Designing a minibinder against a bacterial DUF2750 protein

The target is a bacterial protein containing a DUF2750 domain, and the sequence used here may cover just one domain of it. Its site combines a helical surface with a stretch of strands and loops.

Target sequence: MNPKQIEAVLKLSGHDRYRHFLKVVADKESAWGLYEDGWALAADDDGNPVFPLWPAKEYAALCAVGEWAGYEPSDIDVDELLEELLPSLMERGTRIGIFPSPSEKGVSPELDRFEQELRDELSQYE

Starting binder, 66 residues: MIEFLSRDGNVYRFRVVLDGTEYDVTVHLRPSDDPDTRIVIVDVTYRNEDGERVAKEFHSEVPVFQ

In silico complex, binder last:
């Protein structure tokens, strides 16, 4: 991706970044997190852990600052995301945060709704 | 102080108080690709010195004993 593309995507609203995430992840069949001895987590205002996900390595890398300095982008293929990560998050009561940026928090849909929307998007590439 | 709060399947929840700070700890045991091991996921949430909520996660693999 070129810098002007990245800048334009980062200016999208949370809703438009969420839709962009779904399209890219369904197309590439992978999402990205930040990893160092465990996945990077945020906390919401109520103290619930939030698992951040990005549609591309470059966006995850931009957030590897502050408390997440030293974390590295690491990909999660779509089968692992759907079959392993989401069930684990549901069991732990951990939320997801879709496509945060250095200046904005990610969108946090309910996990079952997120799963359904991603599966719907994946069906367009069959 | 360590207080066991609950177990739901392979998810264990504790409250830990150390040096005046209260930590909520979740331990999740998952199968790994190696049937002789388990993946242990430890999530910790707490308030830092600025009063902000912080979450951290650690992974490890441990053997399954007879």
């Amino acid at each position: 991706m070129n810098p002007k593309q990245i800048e334009a995507v980062l200016k999208l609203s949370g809703h438009d970044r969420y839709r962009h995430f779904l399209k890219v992840v369904a197309d590439k069949e992978s999402a990205w997190g930040l990893y160092e001895d465990g996945w990077a987590l945020a906390a919401d205002d109520d103290g619930n852990p939030v698992f951040p996900l990005w549609p591309a390595k470059e966006y995850a890398a931009l957030c590897a600052v502050g408390e997440w300095a030293g974390y590295e982008p690491s990909d999660i293929d779509v089968d692992e995301l759907l079959e392993e990560l989401l069930p684990s998050l549901m069991e732990r009561g951990t939320r997801i945060g879709i496509f945060p940026s250095p200046s904005e928090k990610g969108v946090s849909p309910e996990l079952d709704r997120f799963e359904q929307e991603l599966r719907d998007e994946l069906s367009q590439y069959e | 102080m360590i207080e066991f709060l609950s177990r739901d399947g392979n998810v264990y929840r504790f409250r830990v108080v150390l040096d005046g700070t209260e930590y909520d700890v979740t331990v999740h045991l998952r199968p790994s690709d190696d049937p002789d091991t388990r993946i242990v996921i430890v999530d910790v949430t707490y308030r830092n010195e600025d009063g902000e909520r912080v979450a951290k996660e650690f992974h490890s693999e441990v053997p399954v004993f007879q």

At the start, the binder's second, third and fourth strands meet the helical surface around target Glu84, Ser88, Glu91 and Arg92, while its fifth strand runs along the target between Asp37 and Pro49. Every structure and binding effect described here is computed, and none is measured. Each design makes replacements in the reference, meaning the best binder so far, and is compared with it.

1. Q: What happens with glutamine in place of Ile41 and arginine in place of Phe58?

A: The predicted effect is strongly negative. In the reference, Ile41 on the fourth strand rests against target Arg92, while Phe58 on the fifth only grazes target Asp37 and Gly38. The new binder cannot be placed reliably, so its contacts are unknown. Both replacements make a hydrophobic position polar, which might weaken the interface or the fold, and either could be responsible.

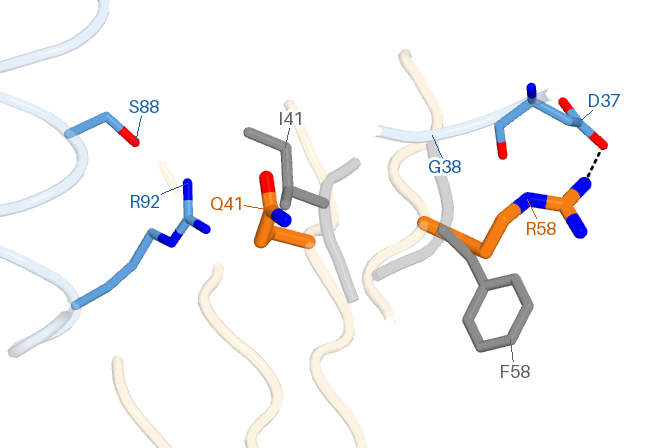
Arginine in place of Phe58 and glutamine in place of Ile41 near target Asp37, Gly38, Ser88 and Arg92, with old side chains gray, new ones orange and target residues blue. Here and below, any dashes link polar atoms that lie close in one sampled model; the text follows the consensus of the predictions, so the two can differ.

2. Q: How does aspartate in place of Glu57 fare?

A: It comes out far behind in the prediction. Glu57, on the fifth strand, hydrogen-bonds to the backbone of target Trp39, lies against Trp39 and Leu41, and forms a salt bridge with target Arg92. With aspartate, no dependable binding arrangement emerges. The charge is the same but the side chain is one carbon shorter, suggesting that the carboxylate needs glutamate's reach to link both parts of the site.

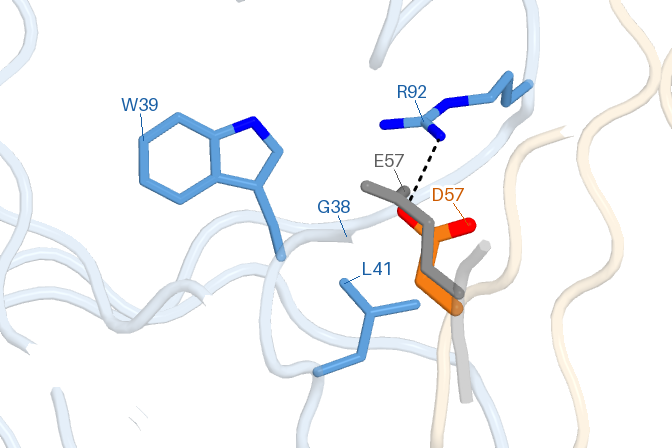
Aspartate in place of Glu57, with target Trp39, Leu41 and Arg92.

3. Q: What follows from alanine in place of Arg13 and phenylalanine in place of Ala55?

A: The calculation disfavors the pair. Arg13, on the second strand, donates a hydrogen bond to the backbone of target Arg92, and Ala55, on the fifth, sits against target Leu41 and Pro49. The binder's position now becomes uncertain. An alanine side chain cannot make that bond, and a phenyl ring may crowd the space a methyl group fills, but these effects cannot be separated.

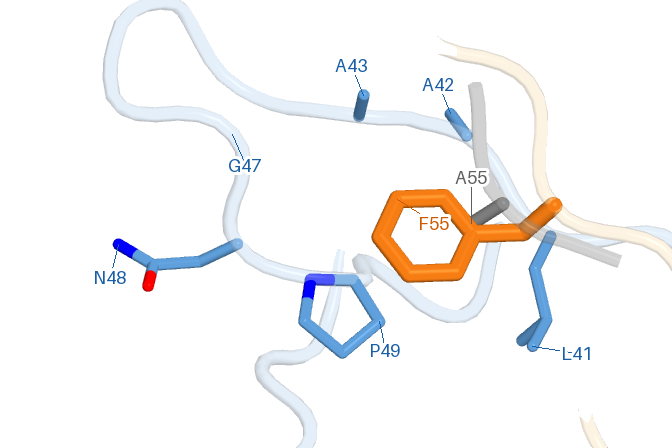
Phenylalanine in place of Ala55, with target Leu41, Ala43 and Pro49.

4. Q: What is the effect of methionine in place of both Val11 and Glu57?

A: This design is predicted to be harmful, and it yields no trustworthy complex. In the reference, Val11 on the second strand touches target Glu91. Methionine has roughly the reach of Glu57 but no charge to pair with target Arg92. That is a plausible cause, although the longer side chain at 11 may contribute.

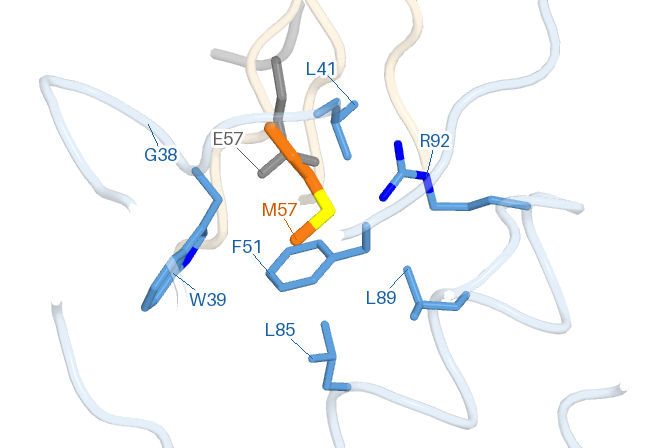
Methionine in place of Glu57, with target Trp39, Leu41, Phe51 and Arg92.

5. Q: How does the calculation treat valine in place of Lys56?

A: It strongly disfavors the replacement and finds no convincing placement for the binder. Lys56, on the fifth strand, merely brushes target Leu41, so the contacts do not explain the result. A long, positively charged side chain may matter here, perhaps because the target is acidic overall.

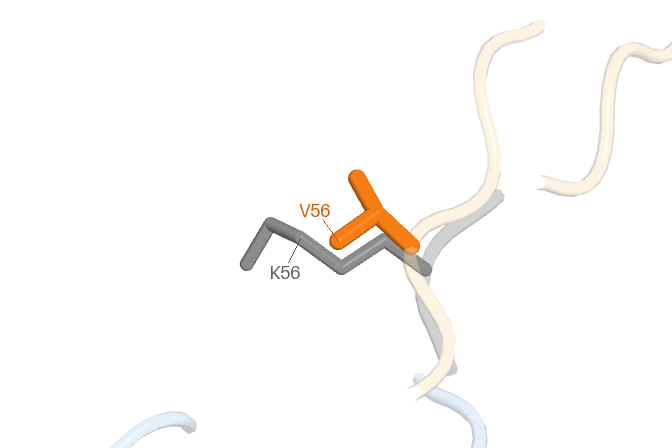
Valine in place of Lys56, laid onto the earlier design's pose, with no target residue close enough to draw.

6. Q: Where does the binder stand with arginine in place of His28 and isoleucine in place of Glu57?

A: It falls far behind in the prediction, with no settled binding geometry. His28, on the third strand, hydrogen-bonds to target Ser88 and Glu91 and lies against target Arg92. Arginine could bring a repelling charge close to Arg92, just as isoleucine removes the acid that pairs with it. Either change may be damaging.

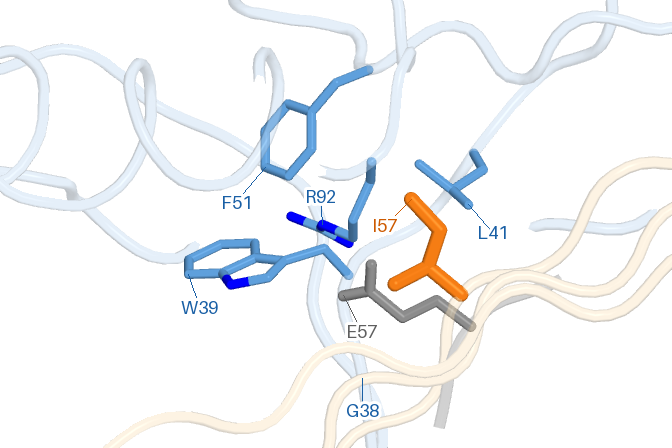
Isoleucine in place of Glu57, laid onto the earlier design's pose, with target Trp39, Leu41 and Arg92.

7. Q: What results from arginine in place of both Val54 and His59?

A: The predicted effect is positive, and this design becomes the reference. Both positions are on the fifth strand. Val54 hardly reaches target Ala43 and Glu67, whereas Arg54 lies against Glu67 and forms a salt bridge with it. Arg59 keeps histidine's backbone hydrogen bond to target Asp37 and its contact with Gly38, and adds packing against target Tyr35 and Trp39, though it approaches the like charge of target Arg92.

Elsewhere, binder Lys56 gains a hydrogen bond to target Tyr71, binder Arg30 meets target Ser88, and binder Arg53 packs against target Asp45. The longer side chains probably help by reaching more of the surface, but neither earns the credit alone.

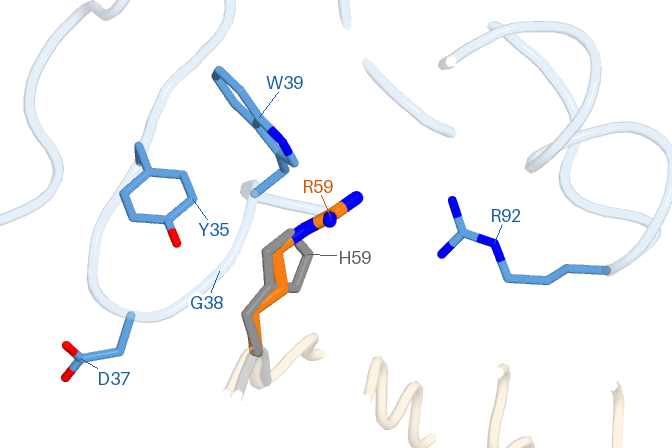
Arginine in place of His59, with target Tyr35, Asp37, Trp39 and Arg92.

8. Q: What comes of leucine in place of Thr45 and isoleucine in place of Arg53?

A: A large negative effect is predicted. Leu45, on the fourth strand, touches target Pro49 as threonine does. On the fifth, Arg53 hydrogen-bonds to the backbone of target Asp45 and lies along Asp45, Asp46 and Gly47, while Ile53 reaches only target Ala43 and Gly47. Binder Ala55 also loses target Pro49, and binder Arg59 loses target Tyr35. These wider losses hint that one or both new side chains disturb how the fifth strand sits.

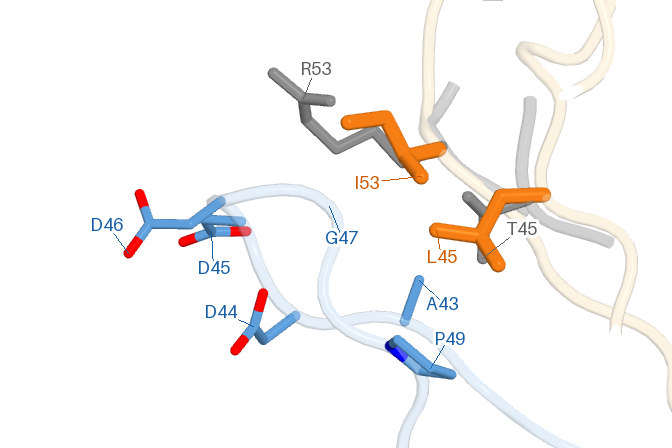
Isoleucine in place of Arg53 and leucine in place of Thr45, with target Ala43, Asp45, Gly47 and Pro49.

9. Q: How do valine in place of Ala55 and tryptophan in place of Glu57 perform together?

A: They are heavily disfavored by the calculation, which cannot position the binder with any assurance. Both original residues rest on target Leu41, and both replacements add bulk there. Tryptophan also lacks the charge that pairs with target Arg92. Crowding, the missing carboxylate or both could account for the result.

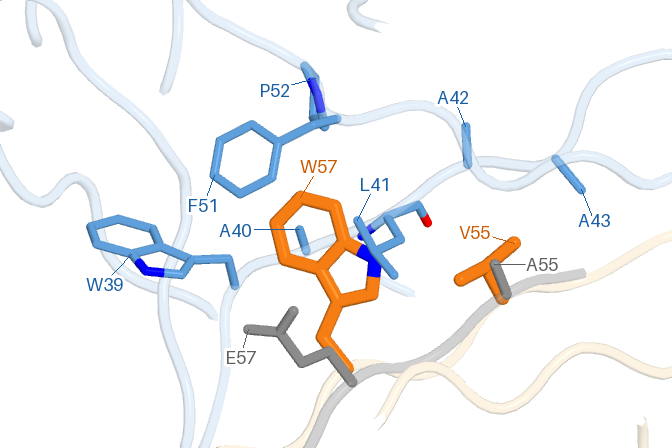
Tryptophan in place of Glu57 and valine in place of Ala55, laid onto the earlier design's pose, with target Trp39, Leu41 and Phe51.

10. Q: What does glutamine in place of His28 do?

A: It is predicted to be helpful and joins Arg54 and Arg59 in the new reference. Like histidine, Gln28 hydrogen-bonds to target Ser88 and Glu91. It gives up packing against Glu91 but adds hydrogen bonds to target Arg92 and the backbone of Ser88, while binder Thr26 comes to rest on Arg92. A flexible amide can both donate and accept hydrogen bonds, which probably suits this patch of hydroxyl, acidic and basic groups.

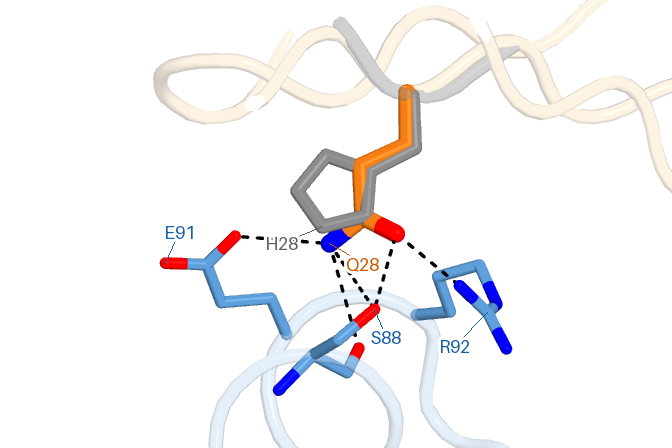
Glutamine in place of His28, with target Ser88, Glu91 and Arg92.

11. Q: What is the outcome with tyrosine in place of Val11 and glutamate in place of Ile41?

A: The pair is predicted to be very harmful, leaving the binding arrangement unresolved. Val11 sits against target Glu91, and Ile41 in this reference only skims target Ser88 and Arg92. Tyrosine may be too large, or Glu41 may be repelled by the binder's nearby Asp43. Neither explanation is tested separately.

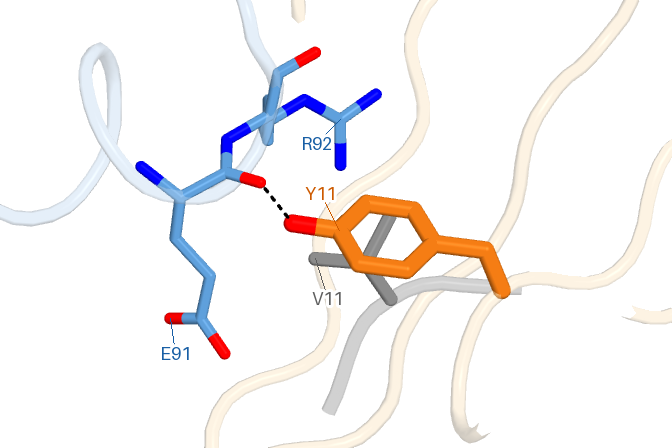
Tyrosine in place of Val11, with target Glu91 and Arg92.

12. Q: How do proline in place of Arg53 and arginine in place of Lys56 compare with the reference?

A: They come out about level in the prediction and are not carried forward. Pro53 loses the hydrogen bond to target Asp45 and the contact with Asp46, but lies against target Ala43, Asp45 and Gly47. Arg56 loses the hydrogen bond to target Tyr71, only grazing it and Leu41. Neither bond therefore seems essential. Proline's compact ring may fit the loop well enough, and arginine preserves the long side chain and positive charge that valine lacks at 56.

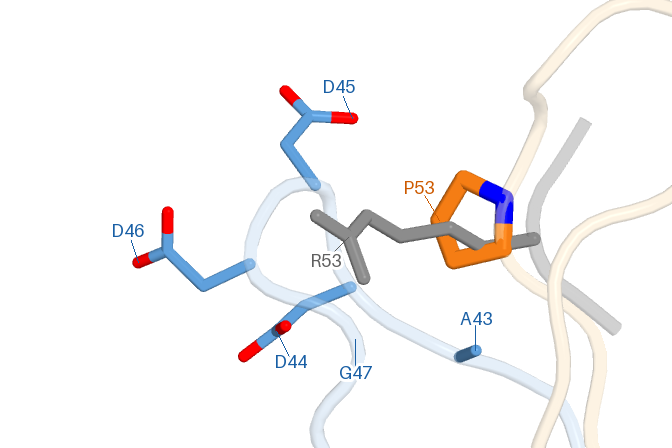
Proline in place of Arg53, with target Ala43, Asp45 and Gly47.

13. Q: What happens with tyrosine in place of Arg53 and leucine in place of Ala55?

A: The prediction puts this design far behind and gives it no reliable placement. Tyrosine brings a large ring to the position facing target Asp45 through Gly47, and leucine adds bulk where alanine meets target Leu41 and Pro49. Every enlargement of Ala55 so far has fared poorly, which suggests limited room, although each comes with a second replacement.

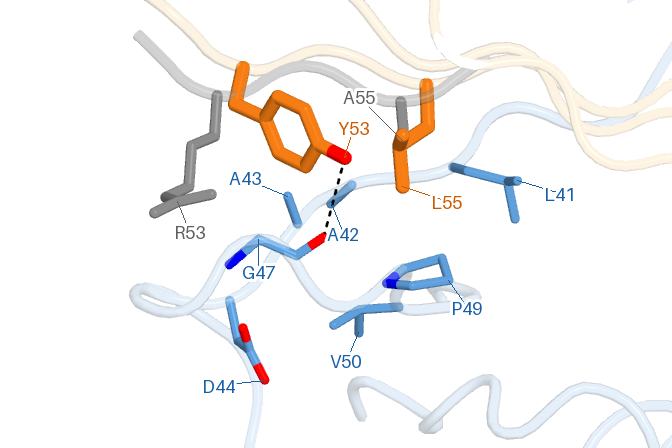
Tyrosine in place of Arg53 and leucine in place of Ala55, with target Leu41, Ala43, Gly47 and Pro49.

14. Q: How does the binder fare with methionine in place of Gln28 and arginine in place of Lys56?

A: The predicted effect is negative. Met28 rests on target Glu91 and Arg92 but makes none of glutamine's hydrogen bonds, and binder Thr26 loses contact with Arg92. Arg56 again gives up the bond to target Tyr71, making only faint contact with it, Glu36 and Leu41. Since Arg56 is also part of the harmless pair in design 12, losing the amide at 28 is the likelier cause.

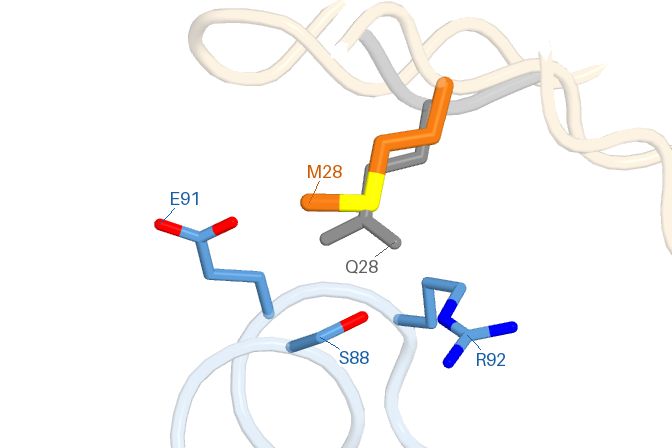
Methionine in place of Gln28, with target Ser88, Glu91 and Arg92.

15. Q: What follows from isoleucine in place of both Val17 and Arg38?

A: The calculation favors this design, and it becomes the reference. Neither position, on the second and fourth strands respectively, touches the target consistently before or after, so contacts do not explain the gain. Isoleucine suits β-strands and might steady the binder's own sheet, but which replacement matters is unknown.

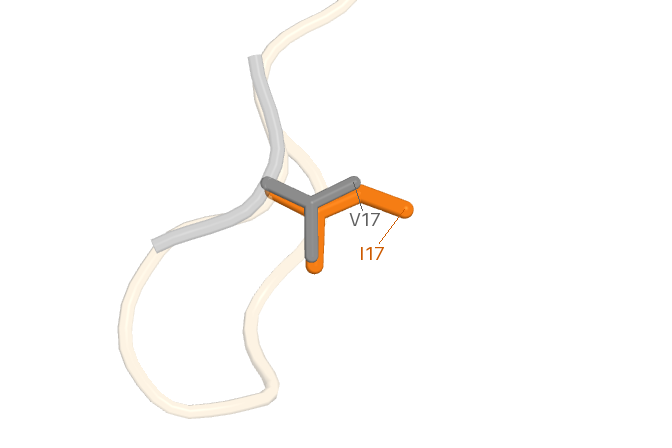
Isoleucine in place of Val17, with no target residue close enough to draw.

16. Q: What do proline in place of Arg53 and arginine in place of Lys56 do in this new reference?

A: They are predicted to be harmless but bring no clear gain, so the reference stands. Pro53 touches target Ala43 and Asp45, Arg56 just brushes target Leu41 and Tyr71, and the hydrogen bonds to Asp45 and Tyr71 disappear again. Binder Ile41 also stops packing against target Arg92, as does binder Arg54 against target Glu67. The interface appears to have some slack at these contacts.

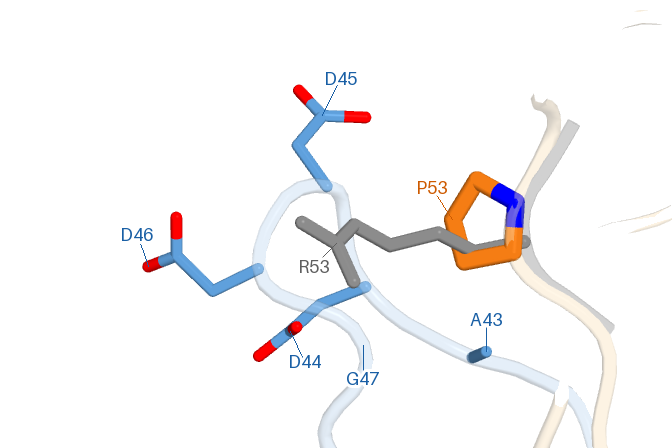
Proline in place of Arg53, with target Ala43, Asp45 and Asp46.

The best binder overall is design 15, which carries Ile17, Gln28, Ile38, Arg54 and Arg59. It comes out far ahead of the starting binder in the prediction, and its interface is modelled with confidence.

Final binder: MIEFLSRDGNVYRFRVILDGTEYDVTVQLRPSDDPDTIIVIVDVTYRNEDGERRAKEFRSEVPVFQ

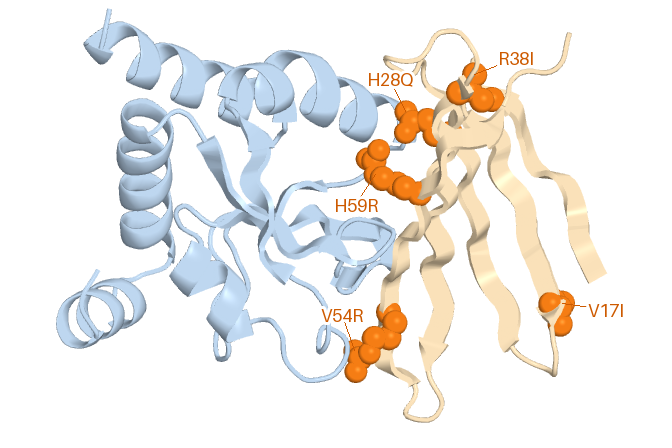
The whole final complex, with the target pale blue, the binder pale orange and side chains that differ from the start as orange spheres.

Against this target, the predictions favor a binder that surrounds target Arg92 with polar partners. Binder Glu57 and Asp43 form salt bridges to it, binder Arg13 bonds to its backbone, and an amide at binder position 28 links it with target Ser88 and Glu91. Binder Arg30 pairs with target Glu84 and Glu91. Along the fifth strand, the calculations favor a small residue at 55 against target Leu41 and Pro49, a long basic one at 56, and arginines together at 54 and 59, reaching target Glu67 and Trp39. Position 53 accepts arginine or, alongside Arg56, proline. Away from the interface, the isoleucines at 17 and 38 are favored as a pair.

The clearest changes to avoid are shortening Glu57 and putting valine at 56, each strongly disfavored on its own. Evidence from paired replacements also argues against hydrophobic residues at 57, methionine or arginine at 28, isoleucine or tyrosine at 53, added bulk at 11 or 55, and polar residues at 41.